Redesigning a minibinder against an M15 family metallopeptidase

The target is an M15 family metallopeptidase from Micrococcaceae: MLRQSNGKVSSSMLAAVPWDKEKTLIAAPAVKDLTRLNTAFKKQFGKNLDIDLAYRTLDTQKYLYAELGSYIAAKPGTSNHGWGLAIDVPETYDYSFRGKYYKWLKANSHKYNWTHRKNLEEYRSDGSKNPYAEAWHFEYTGK

The starting binder has 75 residues: MTEKQRFRKRRLFNKLVNALERLANLGKHKDAETVARFARRVHNDEVDIDEAEYFLEDDVFHVKLDGVWYRFNLQ

Modelled complex:
Amino acid sequence: MLRQSNGKVSSSMLAAVPWDKEKTLIAAPAVKDLTRLNTAFKKQFGKNLDIDLAYRTLDTQKYLYAELGSYIAAKPGTSNHGWGLAIDVPETYDYSFRGKYYKWLKANSHKYNWTHRKNLEEYRSDGSKNPYAEAWHFEYTGK
Amino acid sequence: MTEKQRFRKRRLFNKLVNALERLANLGKHKDAETVARFARRVHNDEVDIDEAEYFLEDDVFHVKLDGVWYRFNLQ
């Protein structure tokens, strides 16, 4: 991990998410804790945690940036997805700020070294609406 | 746009990004560019999201946009 670059992580340092039908990749050190989070999520809701996006290569970041620009897509080389240390869950009602999956993940994911960052919350500390809010993005905080 | 349409749009966009990732990794740059343009069209509301369909079967990504099926070999 430390000897890699954003979006060019060696395949030996990546692993497939075991329950994910599309075998989405994340950083190998994060798999055990994501599996623990999934076990708890499954106990609570009777289903596996859904994952839409995870590891993103530099080439993919460049294609998206070329078509969508910096306003929509993260600049190449700047996304935690490029380290395999971020996942995006689906953008559905249950995973939205109003949904039971988001609420549970927000309250519990830290127990398993996964976090939804404060600067992605629906409202800022002063109560104003956060224009950068993202309910779906969770990041690995383990070592 | 309805909440249901917004969710469908976001899901399709993410599926296109996943396909793009696999095409880029295979060196299929022309197909990757095409899928990236599809992602732009979906993002910019340039497709009928209610009629859009997609599925992955035998490592072929199928997507229907505005009545036309496109296929991308991801292997």
């Amino acid at each position: 991990m430390l000897r890699q670059s954003n979006g060019k992580v060696s395949s030996s340092m990546l692993a497939a998410v075991p329950w994910d039908k599309e075998k989405t990749l994340i950083a190998a050190p994060a798999v055990k804790d994501l599996t623990r989070l999934n076990t708890a999520f499954k106990k609570q809701f009777g289903k596996n945690l859904d994952i839409d996006l995870a590891y993103r290569t530099l080439d993919t970041q460049k294609y998206l940036y070329a078509e969508l620009g910096s306003y929509i897509a993260a600049k190449p080389g700047t996304s935690n997805h490029g380290w395999g240390l971020a996942i995006d869950v689906p953008e559905t009602y249950d995973y939205s700020f109003r949904g039971k999956y988001y609420k549970w993940l927000k309250a519990n994911s830290h127990k398993y070294n996964w976090t939804h960052r404060k600067n992605l919350e629906e409202y800022r500390s002063d109560g104003s609406k956060n224009p950068y809010a993202e309910a779906w993005h969770f990041e690995y905080t383990g070592k | 746009m309805t909440e249901k349409q917004r969710f469908r749009k976001r899901r399709l966009f993410n599926k296109l990004v996943n396909a793009l990732e696999r095409l880029a990794n295979l060196g299929k740059h022309k197909d990757a560019e095409t899928v990236a343009r599809f992602a732009r069209r979906v993002h910019n509301d340039e497709v009928d999201i209610d009629e859009a369909e997609y599925f992955l079967e035998d490592d072929v990504f199928h997507v229907k946009l505005d009545g036309v099926w496109y296929r991308f070999n991801l292997q």

The site combines a helical stretch of the target (T60, Y63, L64, E67, L68) with neighboring loops that carry E22, D52, L53, R56, T57 and E91. The binder's first helix runs across both regions, while its second lies mainly against target Y63, E67 and L68. All structures and effects described here are model predictions, with no experimental test behind them. Each variant is built on and compared with the current lead, initially the starting binder, and replacements always refer to binder residues.

1. The first variant is F7->R + V17->Y. In the first helix, F7 rests against target E91, T92 and Y93, and V17 against target L53 and L64. The pair is predicted to bind worse and is dropped. No reliable bound arrangement emerges, so the new contacts are unknown. Losing an aromatic surface or crowding the two leucines could each be responsible.

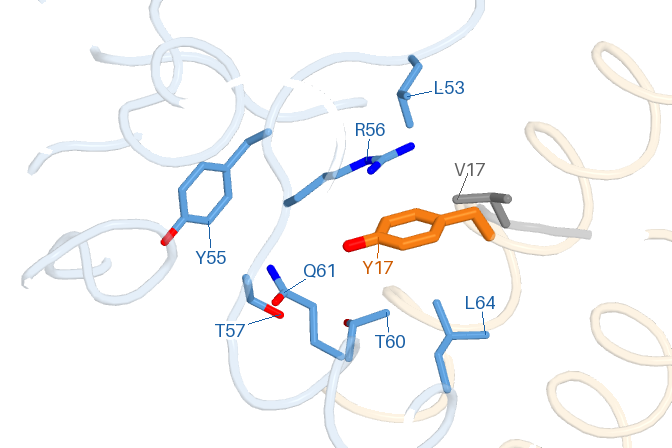
V17->Y near target L53, T60 and L64, with the old side chain in gray, the new one in orange and target residues in blue. Throughout, dashed lines are the polar contacts of just the one model drawn; a bond that most other predictions lack is treated as absent in the text.

2. A36->V alters a second-helix alanine that only grazes target Y63 and E67. It is predicted to strengthen binding greatly and becomes the current lead. Valine reaches target Y63, L64 and E67, probably filling space that alanine leaves open, although binder H43 loses contact with target L68.

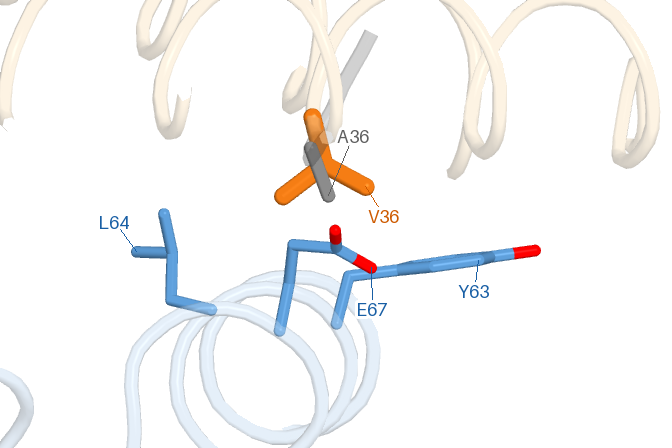
A36->V beside target Y63, L64 and E67.

3. R11->K replaces a first-helix arginine that forms a salt bridge with target D52 and leans on target P90. This variant is predicted to bind much worse, and the lead stands. The lysine finds no stable partner. Its charge is the same, but in this setting its shorter side chain seems less able to hold the aspartate than arginine's broad guanidinium group.

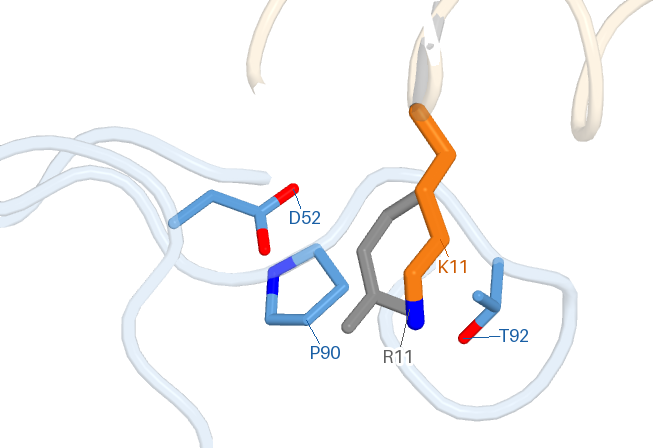
R11->K with target D52, P90 and T92.

4. Next is E21->Q + V36->A. E21, in the first helix, sits against target R56, T57 and T60, hydrogen bonding to both threonines and the T57 backbone; V36 touches target Y63, L64 and E67. The combination is expected to enhance affinity and takes over as the current lead. Glutamine keeps those hydrogen bonds and adds one to the backbone of target Y55, plausibly because its amide can donate where a carboxylate only accepts. A36 touches just Y63 on the target. This design differs from the start only at position 21, so the gain over the start belongs to glutamine. Whether valine would add to it is untested.

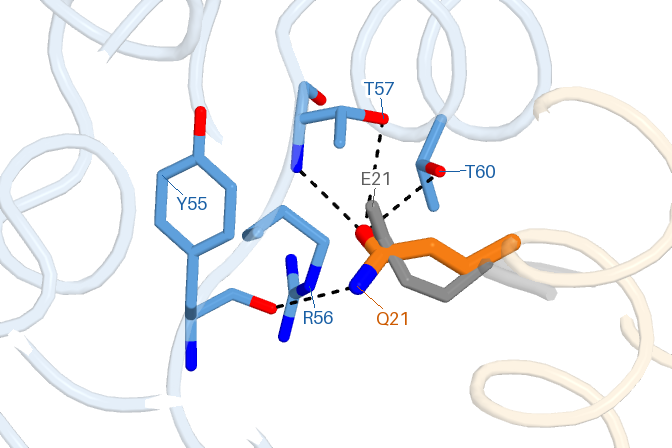
E21->Q among target Y55, R56, T57 and T60.

5. N14->A + A32->V + R40->Y spans both helices. N14 hydrogen bonds to target D52 and touches L53, A32 lies on target Y63, and R40 forms a salt bridge with target E67 while resting on L68. Together they are predicted to be very damaging and are discarded. The model cannot place this binder convincingly. Removing polar partners for two target acids is a plausible cause, but the replacements cannot be judged separately here.

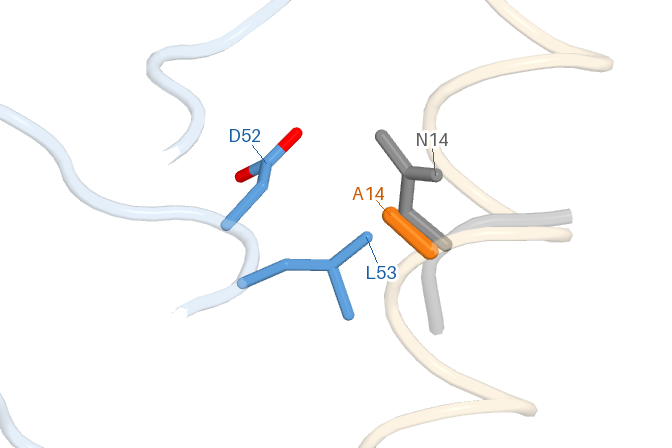
N14->A next to target D52 and L53.

6. E33->F changes a second-helix glutamate lying against target Y63. The replacement is expected to reduce affinity, so E33 stays. The phenylalanine only brushes target Y63 and E67. An aromatic ring might seem a natural partner for tyrosine, but this one apparently adds hydrophobic surface without burying it.

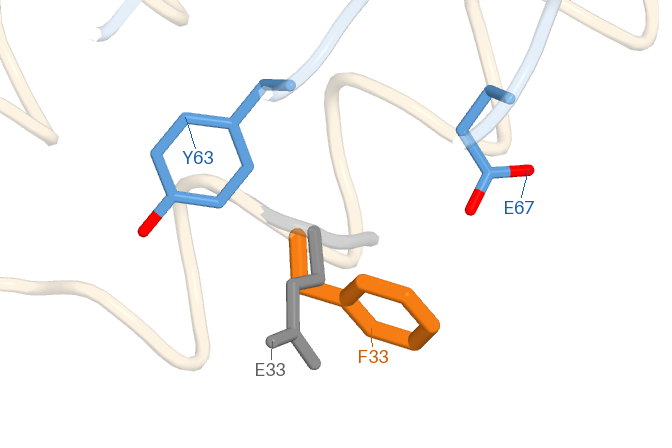
E33->F near target Y63 and E67.

7. R40->Y is now tried alone, at the arginine that pairs with target E67 and lies on L68. It is predicted to weaken binding sharply and is not kept. Tyrosine still touches target L68, but the salt bridge is gone, and binder H43 lets go of L68. Arginine probably suits this spot because it offers both a nonpolar stem for the leucine and a positive tip for the glutamate.

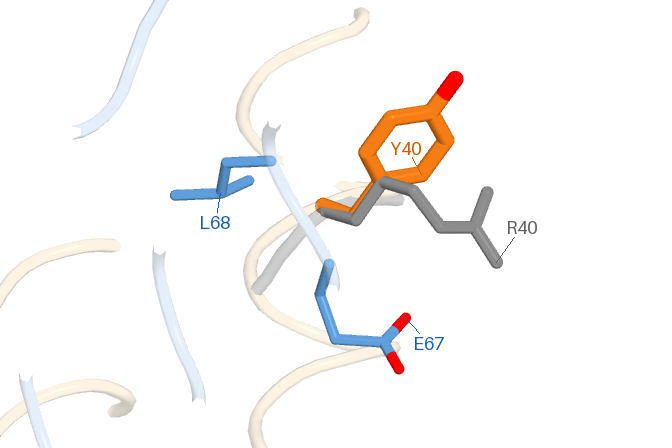
R40->Y facing target E67 and L68.

8. L20->A shortens a first-helix leucine nestled among target T60, Y63 and L64. The variant is predicted to bind far worse, leaving the lead unchanged, and yields no trustworthy bound structure. Since this is a single replacement, the leucine itself matters, most likely by fitting the largely nonpolar patch where alanine would leave a gap.

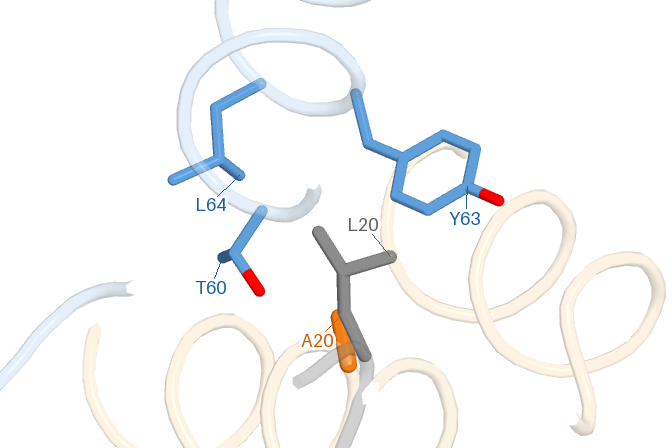
L20->A against target T60, Y63 and L64.

9. R11->N + R40->Y replaces the arginines paired with target D52 and E67, which also touch target P90 and L68, respectively. The pair is expected to reduce affinity greatly and is set aside. N11 hydrogen bonds to the backbone of target E91, Y40 rests on target E67 and L68, and binder R10 picks up a salt bridge to target D88. These apparently cannot make up for the original charge pairs. R40->Y alone carries a large predicted penalty, so the asparagine's share is unclear.

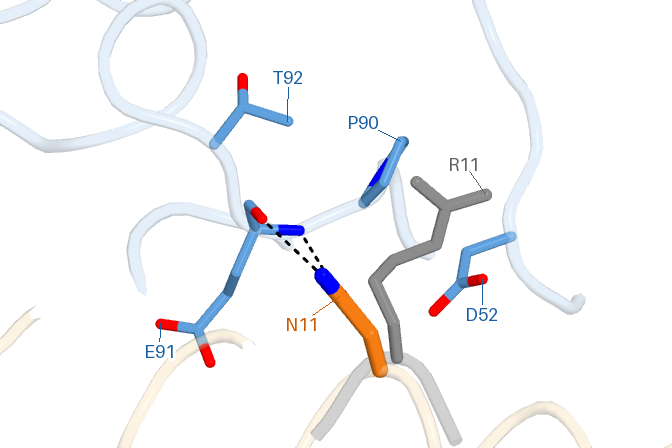
R11->N with target D52, P90 and E91.

10. In R11->Q + N18->P, the arginine contacts target D52 and P90, and the first-helix asparagine hydrogen bonds to target E22 and the D52 backbone. This is predicted to be highly damaging and goes no further. Q11 scarcely reaches target Y93, P18 touches target L53 without those hydrogen bonds, and binder F7 and R10 slip off target E91. Proline tends to distort a helix, which may compound the lost salt bridge.

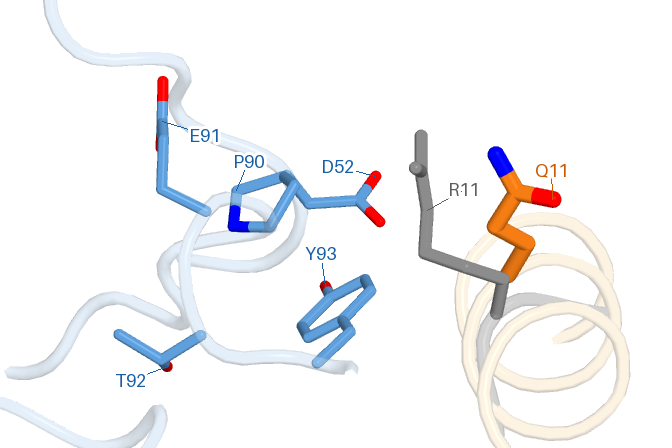
R11->Q near target D52, P90 and Y93.

11. K15->F + N18->F + L20->F puts three aromatic rings on the first helix. K15 has a salt bridge to target E22, N18 bonds to target E22 and the D52 backbone, and L20 contacts target T60, Y63 and L64. The variant is predicted to bind much worse and is rejected. No dependable complex is obtained. Phenylalanine cannot supply the polar bonds to E22 and may fit poorly in the leucine's place, though neither effect is isolated.

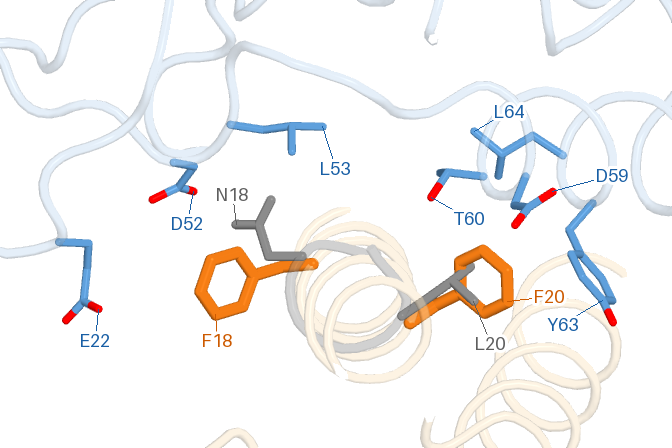
L20->F and N18->F with target E22, D52, T60, Y63 and L64.

12. R10->V replaces a first-helix arginine that lies against target E91 and forms a salt bridge with it. The change is predicted to be tolerated, with no clear gain, so the lead keeps R10. Valine maintains contact with E91 without any charge, suggesting that this salt bridge contributes little.

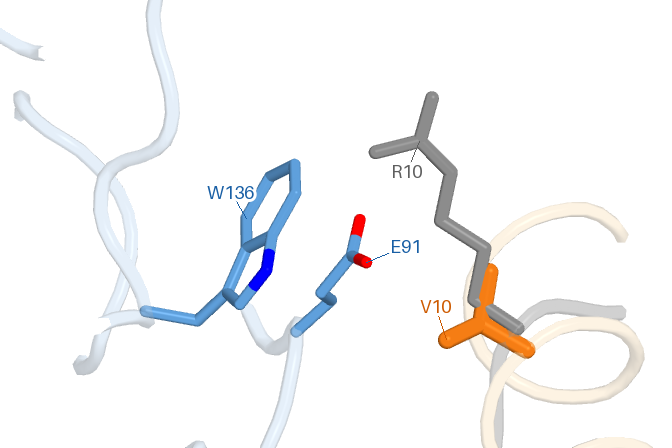
R10->V near target E91 and W136.

13. R11->K + N18->R + N25->T comes next. R11 contacts target D52 and P90, N18 bonds to target E22 and the D52 backbone, and N25 just skims target T57. The combination is predicted to bind better and becomes the current lead. R18 keeps the backbone bond and adds a salt bridge to target E22, a hydrogen bond to target T24 and packing against target L53. T25 remains peripheral, and binder Q21 loses its bond to the side chain of target T57. Unlike in variant 3, K11 pairs with target D52, so the effect of lysine appears to depend on its surroundings. R18 is the likeliest source of the gain, but it is never tested alone.

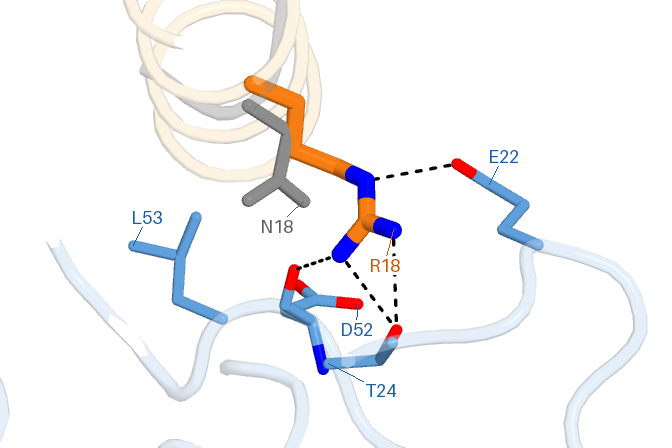
N18->R among target E22, T24, D52 and L53.

14. R10->N returns to the arginine paired with target E91. Predicted binding is essentially unchanged, and the replacement is not adopted. Asparagine touches E91 and hydrogen bonds to it, so a neutral polar group seems to serve about as well as a charge.

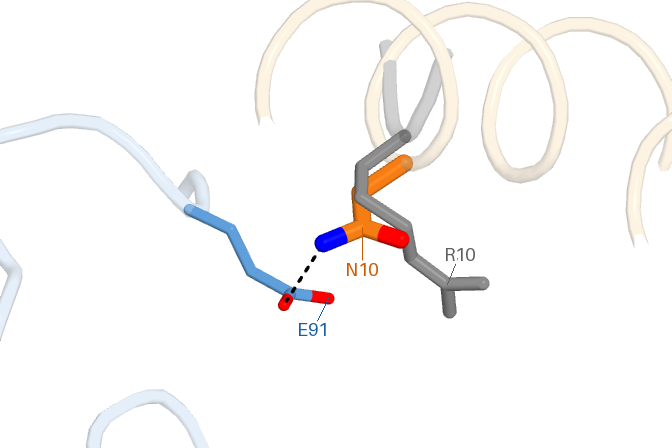
R10->N beside target E91.

15. N14->K + L20->F changes the asparagine that bonds to target D52 and touches L53, along with the leucine on target T60, Y63 and L64. It is predicted to weaken binding substantially and is dropped. K14 gains a salt bridge to target E91 but lacks the D52 hydrogen bond, and F20 misses target L64. Binder A24 and H29 lose their contacts with target Y63, and binder V17 leaves target L53. The larger side chains may be prying the surfaces apart, and either could be the main cause.

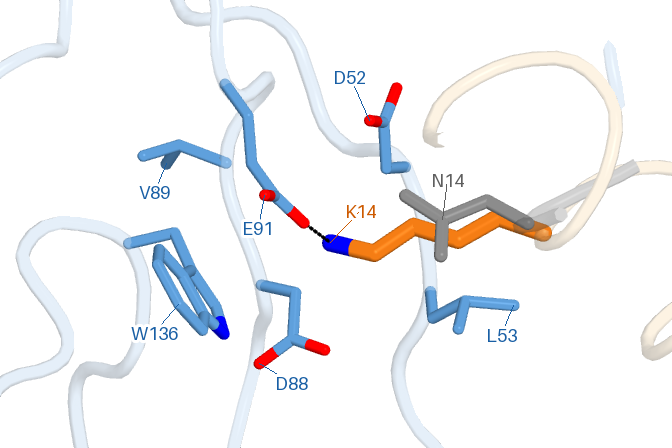
N14->K with target D52, L53 and E91.

16. R10->Q + R37->Y replaces the arginine paired with target E91 and a second-helix arginine resting on target E67. The pair is predicted to be tolerated without a real advantage, so the lead stays. Q10 touches and hydrogen bonds to target E91, while Y37 hardly meets target E67. Neither arginine appears essential.

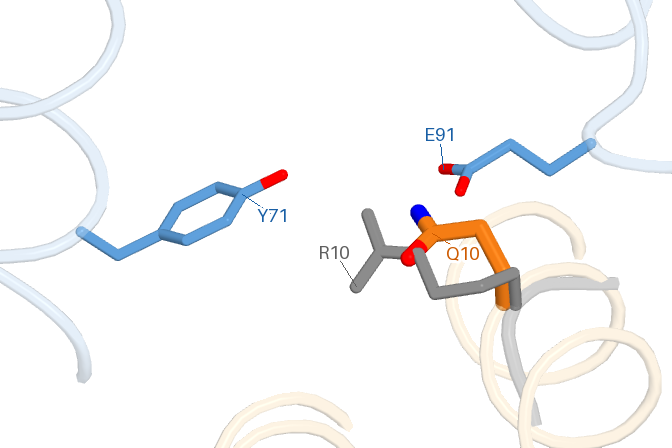
R10->Q near target Y71 and E91.

The best design overall is variant 13, which carries R11->K + N18->R + E21->Q + N25->T relative to the start. It has a confidently modelled interface and is predicted to bind much better than the starting binder.

Its sequence is: MTEKQRFRKRKLFNKLVRALQRLATLGKHKDAETVARFARRVHNDEVDIDEAEYFLEDDVFHVKLDGVWYRFNLQ

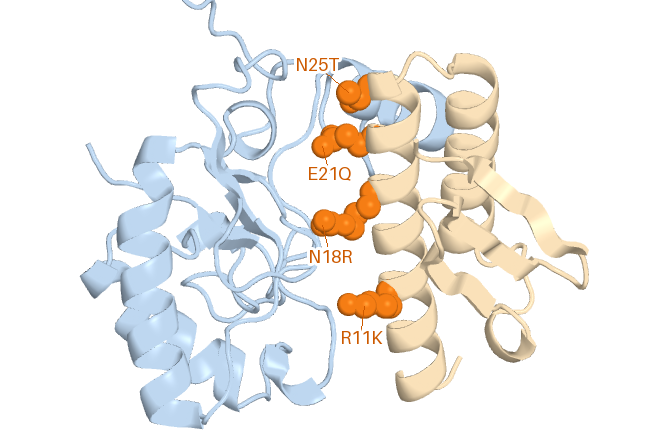
The final complex, with the target in pale blue, the binder in pale orange and side chains that differ from the start as orange spheres.

For this target, the predictions favor a fitted nonpolar center with polar partners around it. Binder L20 on target T60, Y63 and L64 is the clearest anchor, and R40 should keep its charge opposite target E67. Position 21 favors glutamine, which can bond to the backbone of the target's Y55 to T57 loop. Position 11 favors a positive side chain that actually reaches target D52: arginine, or lysine in the company of R18 and T25. Arginine at 18 looks well suited to target E22 and T24. Valine at 36 helps in the starting background, although the final design has alanine.

Binder F7, N14, K15 and V17 are sensible to keep, with the caveat that they are only changed in combinations. Position 10 accepts varied side chains, and 37 appears permissive too. The predictions argue against shrinking L20, putting tyrosine at 40 or phenylalanine at 33, and, less directly, against added bulk at 17 or 20 and proline within the first helix.